The binding site on this carrier domain-containing protein from Actinomycetes poses a mixed chemical problem. Leucine and phenylalanine side chains lie beside serines, a histidine and glycine-containing loops, so a binder must cover nonpolar surface while accommodating groups that would otherwise hydrogen-bond with water.

Target sequence: MQDTKSKTWEAEFEQLWMEVLGVDEVDENDDFFDFGGHSLSALRLSTLIRQELNLAVMFGHVLENPRYADLREIARTAPQDQPAAETEAVS

Starting sequence of the 92-residue helical minibinder: SKAEVRRQIRILERTRSHLRNYIKEQRASDVVDAVDFRQLIIQIKKDIAALEAKQEKVKELGIKSEKLKNLIKEAMELFKELIQILKDKLAN

The two are predicted to dock like this:
């Protein structure tokens, strides 16, 4: 189940990236802004990752990690997105 | 190539739609996310610079598509409008 969800989220992550940019494929070294990305699409991507994948990937993460493989790694290690902003309670 | 020009037109039409919708939402809302808005302004300036470079590349390559040229201009104008909206919200 977790393995399937893990594989599912990576496929969905790839799909969100491609949907936001309007591209049909992605390579590990693709840069978001080189492939049609802009500020609003970066904001949209982070919003979709949180809403669709329930991962706490924020707008700033996309801006700082525009390379596909880097952002995927951010998403892989991101905590679950919390409806009550619980993610800041780690200490 | 003609396929790449058509692809860029599609990208810019999507960009235009996103800008128009976001501007409309921001004009209708009093909500301010200062961190996101400050980051967004910085990136919009980079978006405008990238569009200016694309405009120059279109000239260098002799691309005649008026639709592409107009979409580039329109996107730049919408991004500039959005910057002003966000700055106004941050000033409040």
């Amino acid at each position: 189940m977790q393995d399937t969800k893990s594989k599912t989220w990576e496929a969905e992550f790839e799909q969100l990236w491609m949907e936001v940019l309007g591209v049909d494929e992605v390579d590990e070294n693709d840069d978001f802004f080189d492939f049609g990305g802009h500020s609003l699409s970066a904001l949209r991507l982070s919003t979709l990752i949180r809403q669709e994948l329930n991962l706490a990937v924020m707008f700033g993460h996309v801006l700082e990690n525009p390379r596909y493989a880097d952002l995927r790694e951010i998403a892989r290690t991101a905590p679950q997105d919390q409806p009550a902003a619980e993610t800041e309670a780690v200490s | 190539s003609k396929a790449e020009v058509r692809r860029q037109i599609r990208i810019l039409e999507r960009t235009r739609s996103h800008l128009r919708n976001y501007i409309k939402e921001q004009r209708a809302s009093d909500v301010v996310d200062a961190v996101d808005f400050r980051q967004l302004i910085i990136q919009i300036k980079k978006d405008i610079a990238a569009l200016e470079a694309k405009q120059e590349k279109v000239k260098e390559l002799g691309i005649k598509s008026e639709k592409l040229k107009n979409l580039i201009k329109e996107a730049m104008e919408l991004f500039k409008e959005l910057i002003q909206i966000l700055k106004d919200k941050l000033a409040n």

All structures, and the direction of every change in binding, are computed predictions that no measurement has confirmed.

## Candidate 1: positions 15 and 44

The first candidate carries isoleucine in place of Thr15, which rests against target His38, and threonine in place of Ile44, which grazes target Ser39. Predicted affinity is essentially unchanged, and the start remains the running best. Ile15 keeps the histidine contact, and Thr44 hydrogen-bonds to Ser39 without evident net benefit.

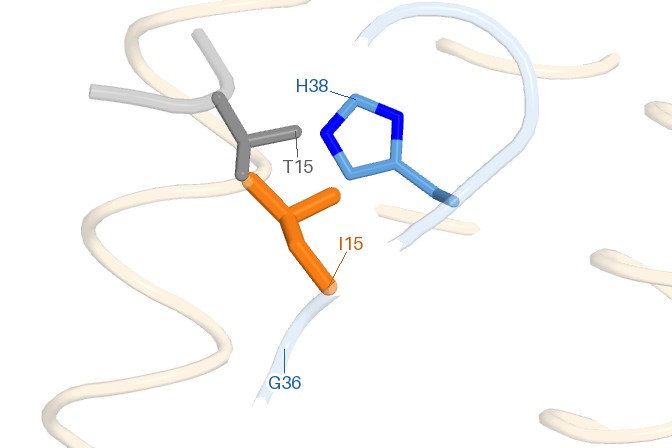
Isoleucine (orange) in place of Thr15 (gray), with target Gly36 and His38 in blue. The close-ups each come from a single predicted structure, whose polar contacts are dashed; a bond that most other predictions lack is treated as absent in the text.

## Candidate 2: position 7

Helix 1 receives proline in place of Arg7, which only brushes target Phe35. The mutation is computed to be neutral and is not kept. Pro7 makes no stable target contact, and binder Leu40 parts from target Leu40. Proline usually disrupts helices, but may be tolerated this near the chain's start.

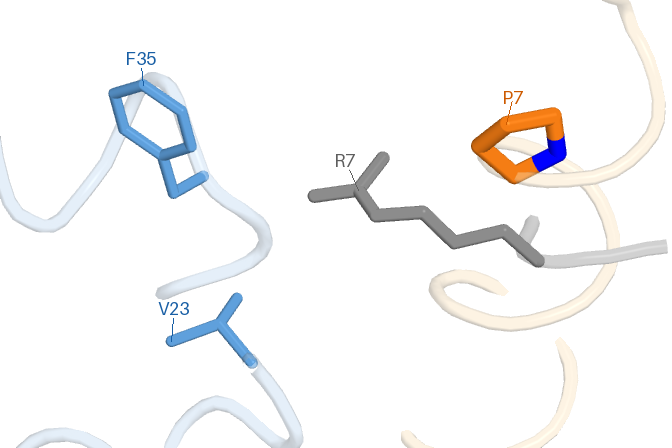
Proline in place of Arg7, with target Val23 and Phe35.

## Candidate 3: position 82

This candidate has isoleucine in place of Leu82, a helix 3 residue lying against target Leu40. Predicted affinity rises sharply, making it the running best. Ile82 keeps that contact, while binder Val35 gains target Leu43 and Phe59 and binder Leu40 leaves target Ser39. Branching nearer the backbone may alter how the helices settle on the nonpolar surface.

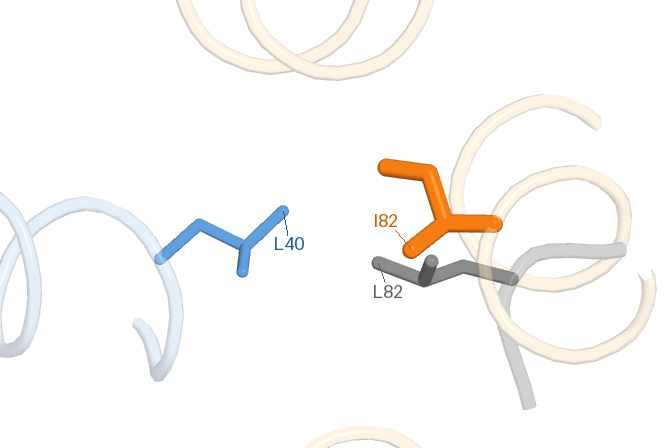
Isoleucine in place of Leu82, with target Leu40.

## Candidate 4: positions 18 and 44

Glutamine in place of His18 accompanies threonine in place of Ile44. Both original residues make only glancing contacts, His18 with target Val20, His38 and Ser41, and Ile44 with target Ser39 and Leu40. The pair outperforms the running best in silico and is carried forward.

Gln18 hydrogen-bonds to the target's Val20 backbone and to His38, against which it also rests. Thr44 stays marginal, binder Leu40 regains target Ser39, and binder Val35 loses its recent contacts. The flexible amide bridging two polar partners is a plausible explanation, although neither mutation is tested alone.

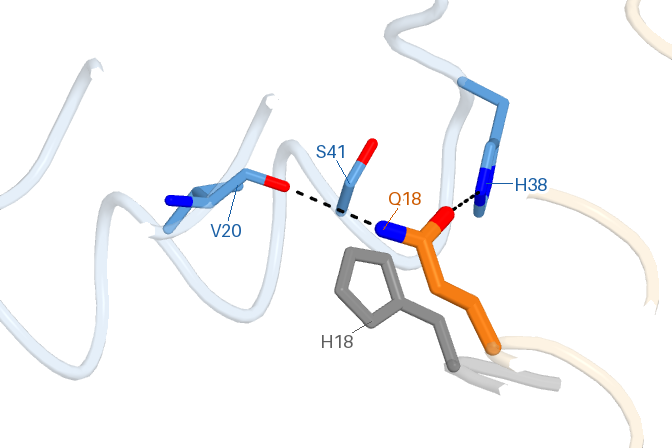
Glutamine in place of His18, with target Val20, His38 and Ser41.

## Candidate 5: position 15

Here the binder has tyrosine in place of Thr15, the neighbour of target His38. The modelled interaction gets weaker, and threonine stays. Tyr15 retains His38, reaches target Gly36 and hydrogen-bonds to the target's Gly37 backbone. Accommodating a ring beside this loop may cost more than those contacts return.

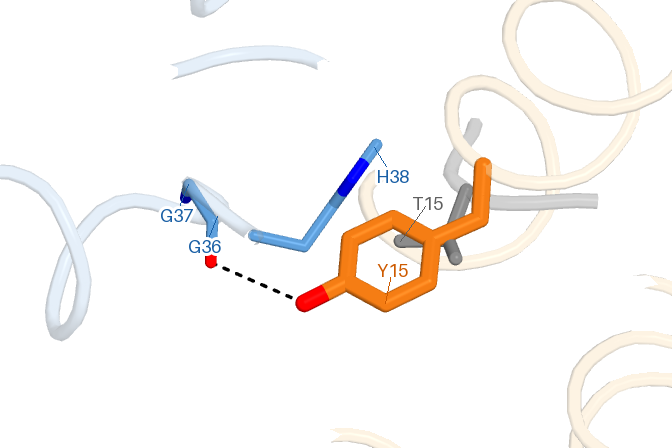
Tyrosine in place of Thr15, with target Gly36, Gly37 and His38.

## Candidate 6: position 15

Isoleucine in place of Thr15, beside target His38, now appears alone. Predicted affinity holds about level, leaving the running best unchanged. Ile15 touches both Gly36 and His38 of the target. Threonine and isoleucine are both beta-branched, which suggests that shape matters more here than the hydroxyl.

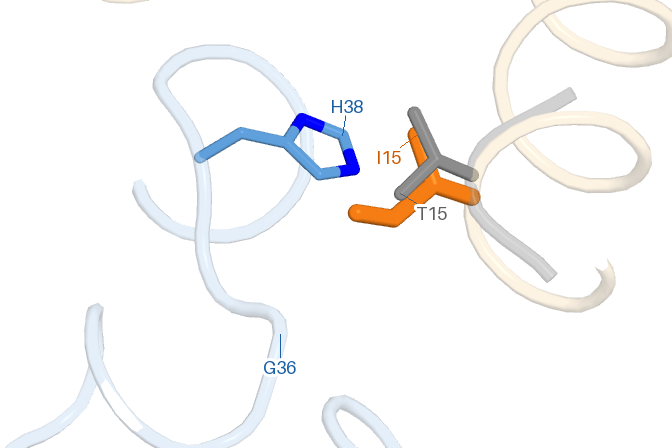
Isoleucine in place of Thr15, with target Gly36 and His38.

## Candidate 7: position 47

Helix 2 takes glycine in place of Asp47, which contacts target His38 and hydrogen-bonds to both the backbone and side chain of target Ser39. A large predicted loss follows, so aspartate is retained. Gly47 has no lasting target contact, and binder Phe79 loses target Leu40. Removing the carboxylate probably removes a polar anchor, and glycine may also loosen the helix.

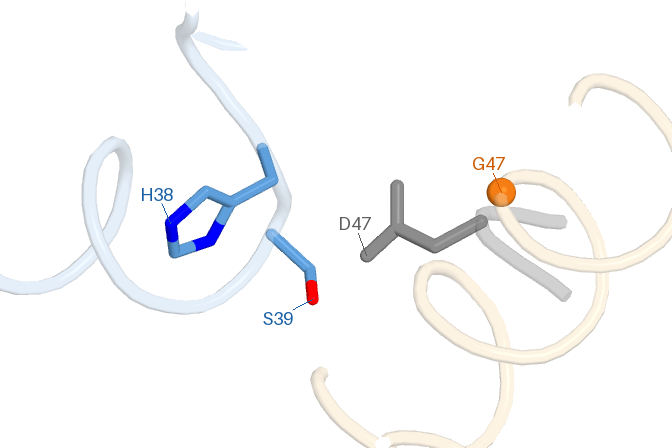
Glycine in place of Asp47, with target His38 and Ser39.

## Candidate 8: position 14

The mutation is glutamate in place of Arg14, which lies against target Leu21 and hydrogen-bonds to its backbone. The candidate underperforms in silico and is set aside. Glu14 has no consistent target partner, probably because it is shorter and cannot donate a hydrogen bond to a backbone carbonyl.

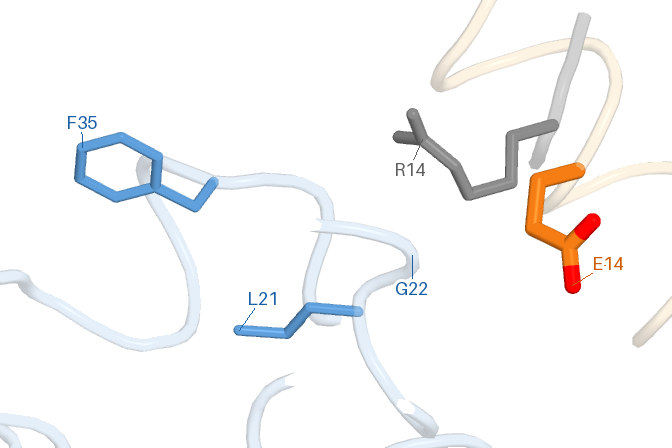
Glutamate in place of Arg14, with target Leu21, Gly22 and Phe35.

## Candidate 9: positions 36 and 44

Arginine in place of Asp36 comes with isoleucine in place of Thr44. Asp36 skims target Leu43 and Phe59, while Thr44 skims target Ser39 and Leu40. Predicted affinity falls steeply, and neither mutation is kept. The complex cannot be modelled reliably, so contacts offer no explanation. A long, charged residue may suit the nonpolar patch poorly, but the two effects cannot be separated.

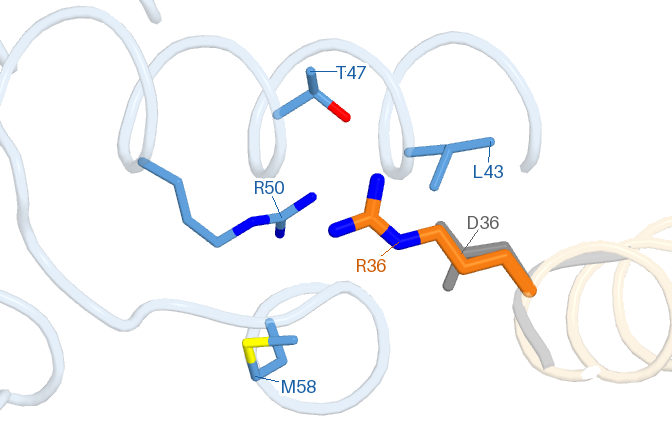
Arginine in place of Asp36, overlaid on the earlier design's pose, with target Leu43, Thr47, Arg50 and Met58.

## Candidate 10: position 44

This candidate puts tyrosine in place of Thr44, which lightly touches target Ser39 and Leu40. It is computed to be strongly unfavorable and is dropped. Tyr44 presses against both residues, but binder Arg7, Gln39 and Leu40 lose their respective contacts with target Asp34, Phe59 and Ser39. The bulky ring may push the binder out of position.

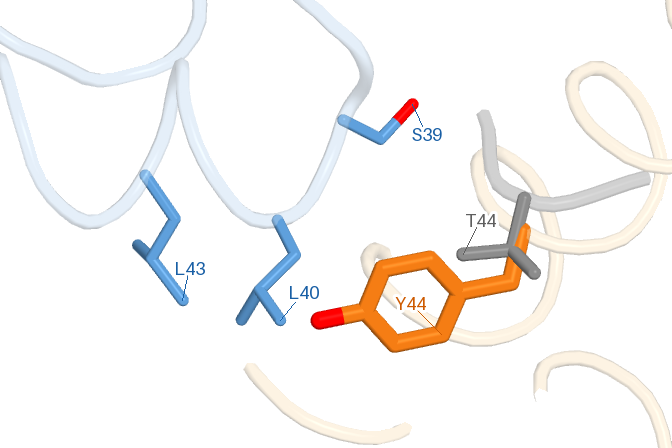
Tyrosine in place of Thr44, with target Ser39, Leu40 and Leu43.

## Candidate 11: position 47

Next comes tyrosine in place of Asp47, the residue that touches target His38 and hydrogen-bonds to target Ser39. The modelled interaction gets much weaker, and the running best stands. No dependable bound arrangement emerges. As with glycine, loss of the compact carboxylate is the likely cause.

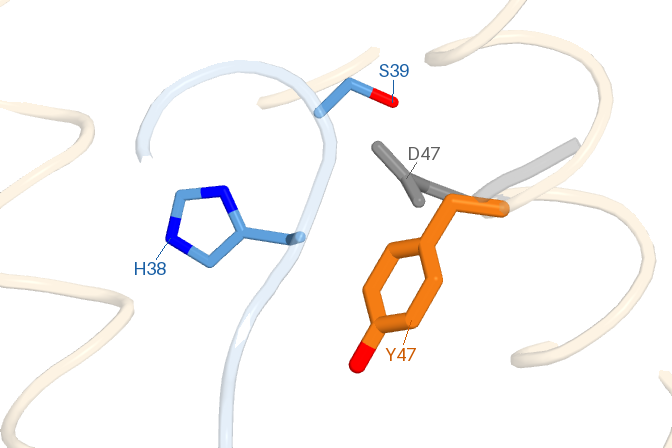
Tyrosine in place of Asp47, overlaid on the earlier design's pose, with target His38 and Ser39.

## Candidate 12: position 15

Histidine in place of Thr15 again varies the residue against target His38. The predicted loss is large, and threonine remains. His15 keeps that contact and hydrogen-bonds to the target's Gly36 backbone. Together with tyrosine, this suggests that rings fit poorly here, though the contacts do not explain why histidine fares worse.

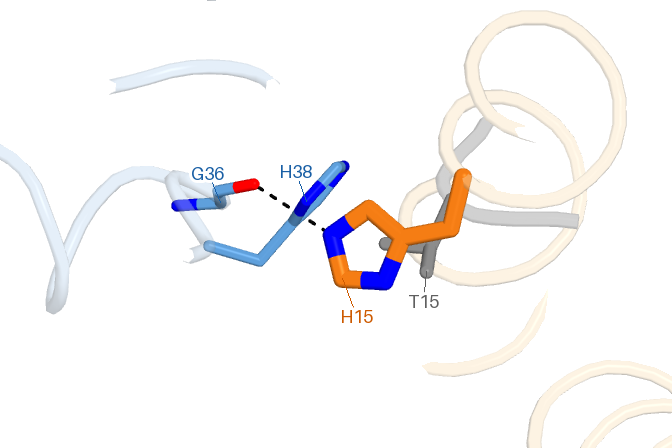
Histidine in place of Thr15, with target Gly36 and His38.

## Candidate 13: position 36

Helix 2 carries leucine in place of Asp36, which has only faint contact with target Leu43 and Phe59. The result is a predicted gain and a new running best. Leu36 settles against both residues, while binder Leu40 loses target Ser39. A hydrocarbon side chain can probably cover this patch without the cost of stripping water from a charge.

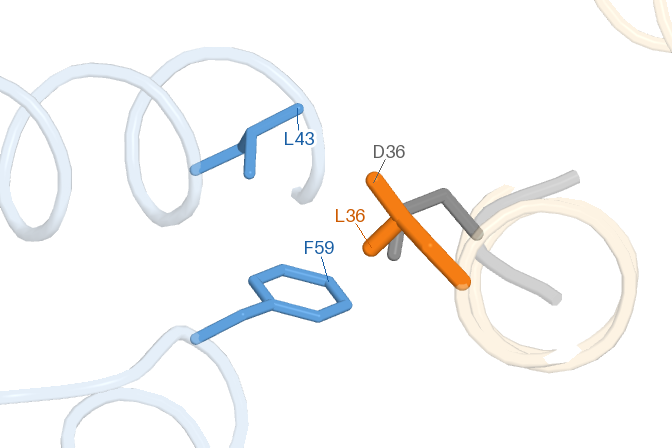
Leucine in place of Asp36, with target Leu43 and Phe59.

## Candidate 14: position 11

This candidate has leucine in place of Ile11, which sits against target Gly36. Predicted affinity falls, so isoleucine stays. Leu11 still meets Gly36 and binder Leu40 regains target Ser39, but binder Arg7 loses its hydrogen bond to the target's Asp34 backbone. The altered branching may shift helix 1 along the loop.

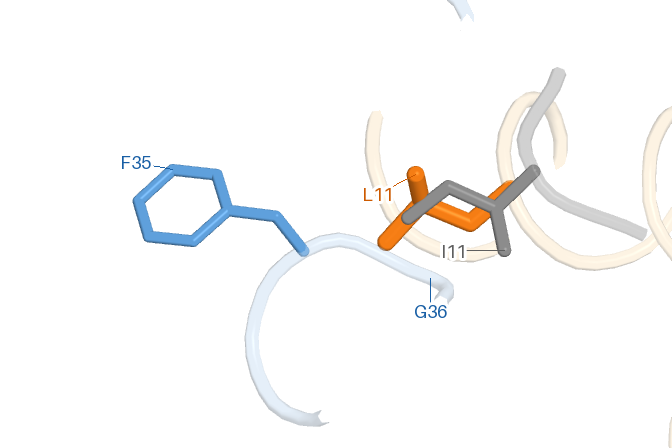
Leucine in place of Ile11, with target Phe35 and Gly36.

## Candidate 15: positions 25 and 40

Arginine in place of Glu25, which has no regular target contact, is paired with phenylalanine in place of binder Leu40, which covers target Leu43 and Phe59. The combination underperforms in silico and is not adopted.

Arg25 remains unengaged, while Phe40 keeps the leucine's partners and adds target Ser39 and Leu40. Binder Gln43 also gains contacts, but Arg7 loses its hydrogen bond, and binder Arg14 leaves target Leu21 and Gly22 and nears the like-charged target Arg44. The larger ring may tilt the binder, although a contribution from Arg25 cannot be excluded.

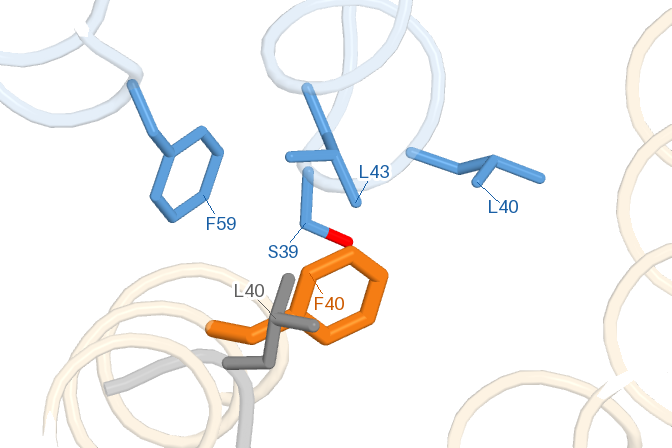
Phenylalanine in place of binder Leu40, with target Ser39, Leu40, Leu43 and Phe59.

## Candidate 16: positions 25 and 40

Glutamine in place of Glu25, off the interface, joins glutamate in place of binder Leu40, against target Leu43 and Phe59. The pair is computed to be highly unfavorable and is not kept. Gln25 makes no persistent contact, and Glu40 trades both nonpolar partners for target Leu40. Binder Thr44 gains a hydrogen bond to target Ser39, but Gln43 loses one, and binder Phe79 leaves target Leu40. Charge at the nonpolar patch is the likeliest cause, though it is not isolated.

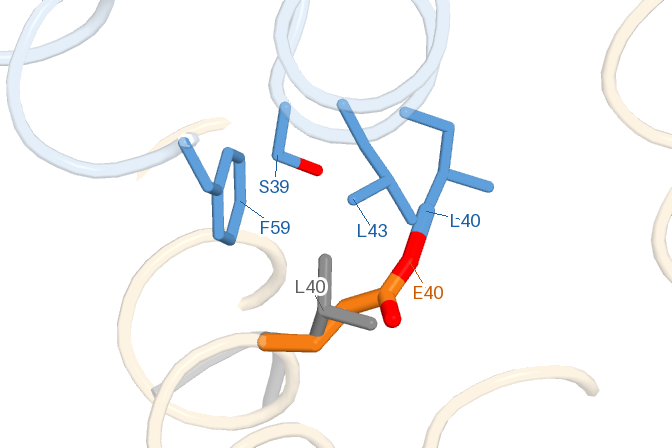
Glutamate in place of binder Leu40, with target Ser39, Leu40, Leu43 and Phe59.

## The resulting design

Candidate 13 is the overall best and far outperforms the start in silico, with a confidently predicted interface. It has glutamine in place of His18, leucine in place of Asp36, threonine in place of Ile44 and isoleucine in place of Leu82.

Final sequence: SKAEVRRQIRILERTRSQLRNYIKEQRASDVVDAVLFRQLIIQTKKDIAALEAKQEKVKELGIKSEKLKNLIKEAMELFKEIIQILKDKLAN

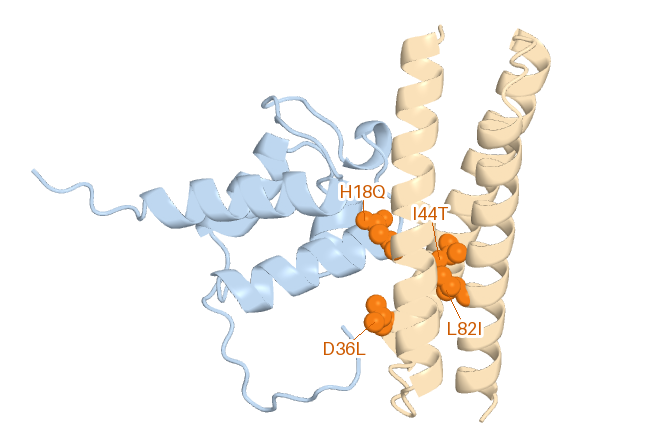
The final complex, with the target pale blue, the binder pale orange and side chains that differ from the start as orange spheres.

The predictions favor a binder that meets the target's polar groups with well-placed partners: Asp47 for target Ser39, Arg14 beside target Leu21 and Gly22, and probably Gln18 between target Val20 and His38. They favor aliphatic cover for the nonpolar surface, with binder Leu36 and Leu40 over target Leu43 and Phe59, and Ile82 joining binder Leu19, Tyr22 and Phe79 around target Leu40. Along the target's Gly36 to His38 loop, beta-branched residues fare best, namely isoleucine at binder position 11 and threonine or isoleucine at 15.

The predictions argue against replacing binder Asp47, reversing the charge at 14, placing rings at 15 or 44, and, less certainly, placing charge at 36 or 40 or extra bulk at 40. An added contact or hydrogen bond does not by itself raise predicted affinity, particularly when contacts elsewhere are lost.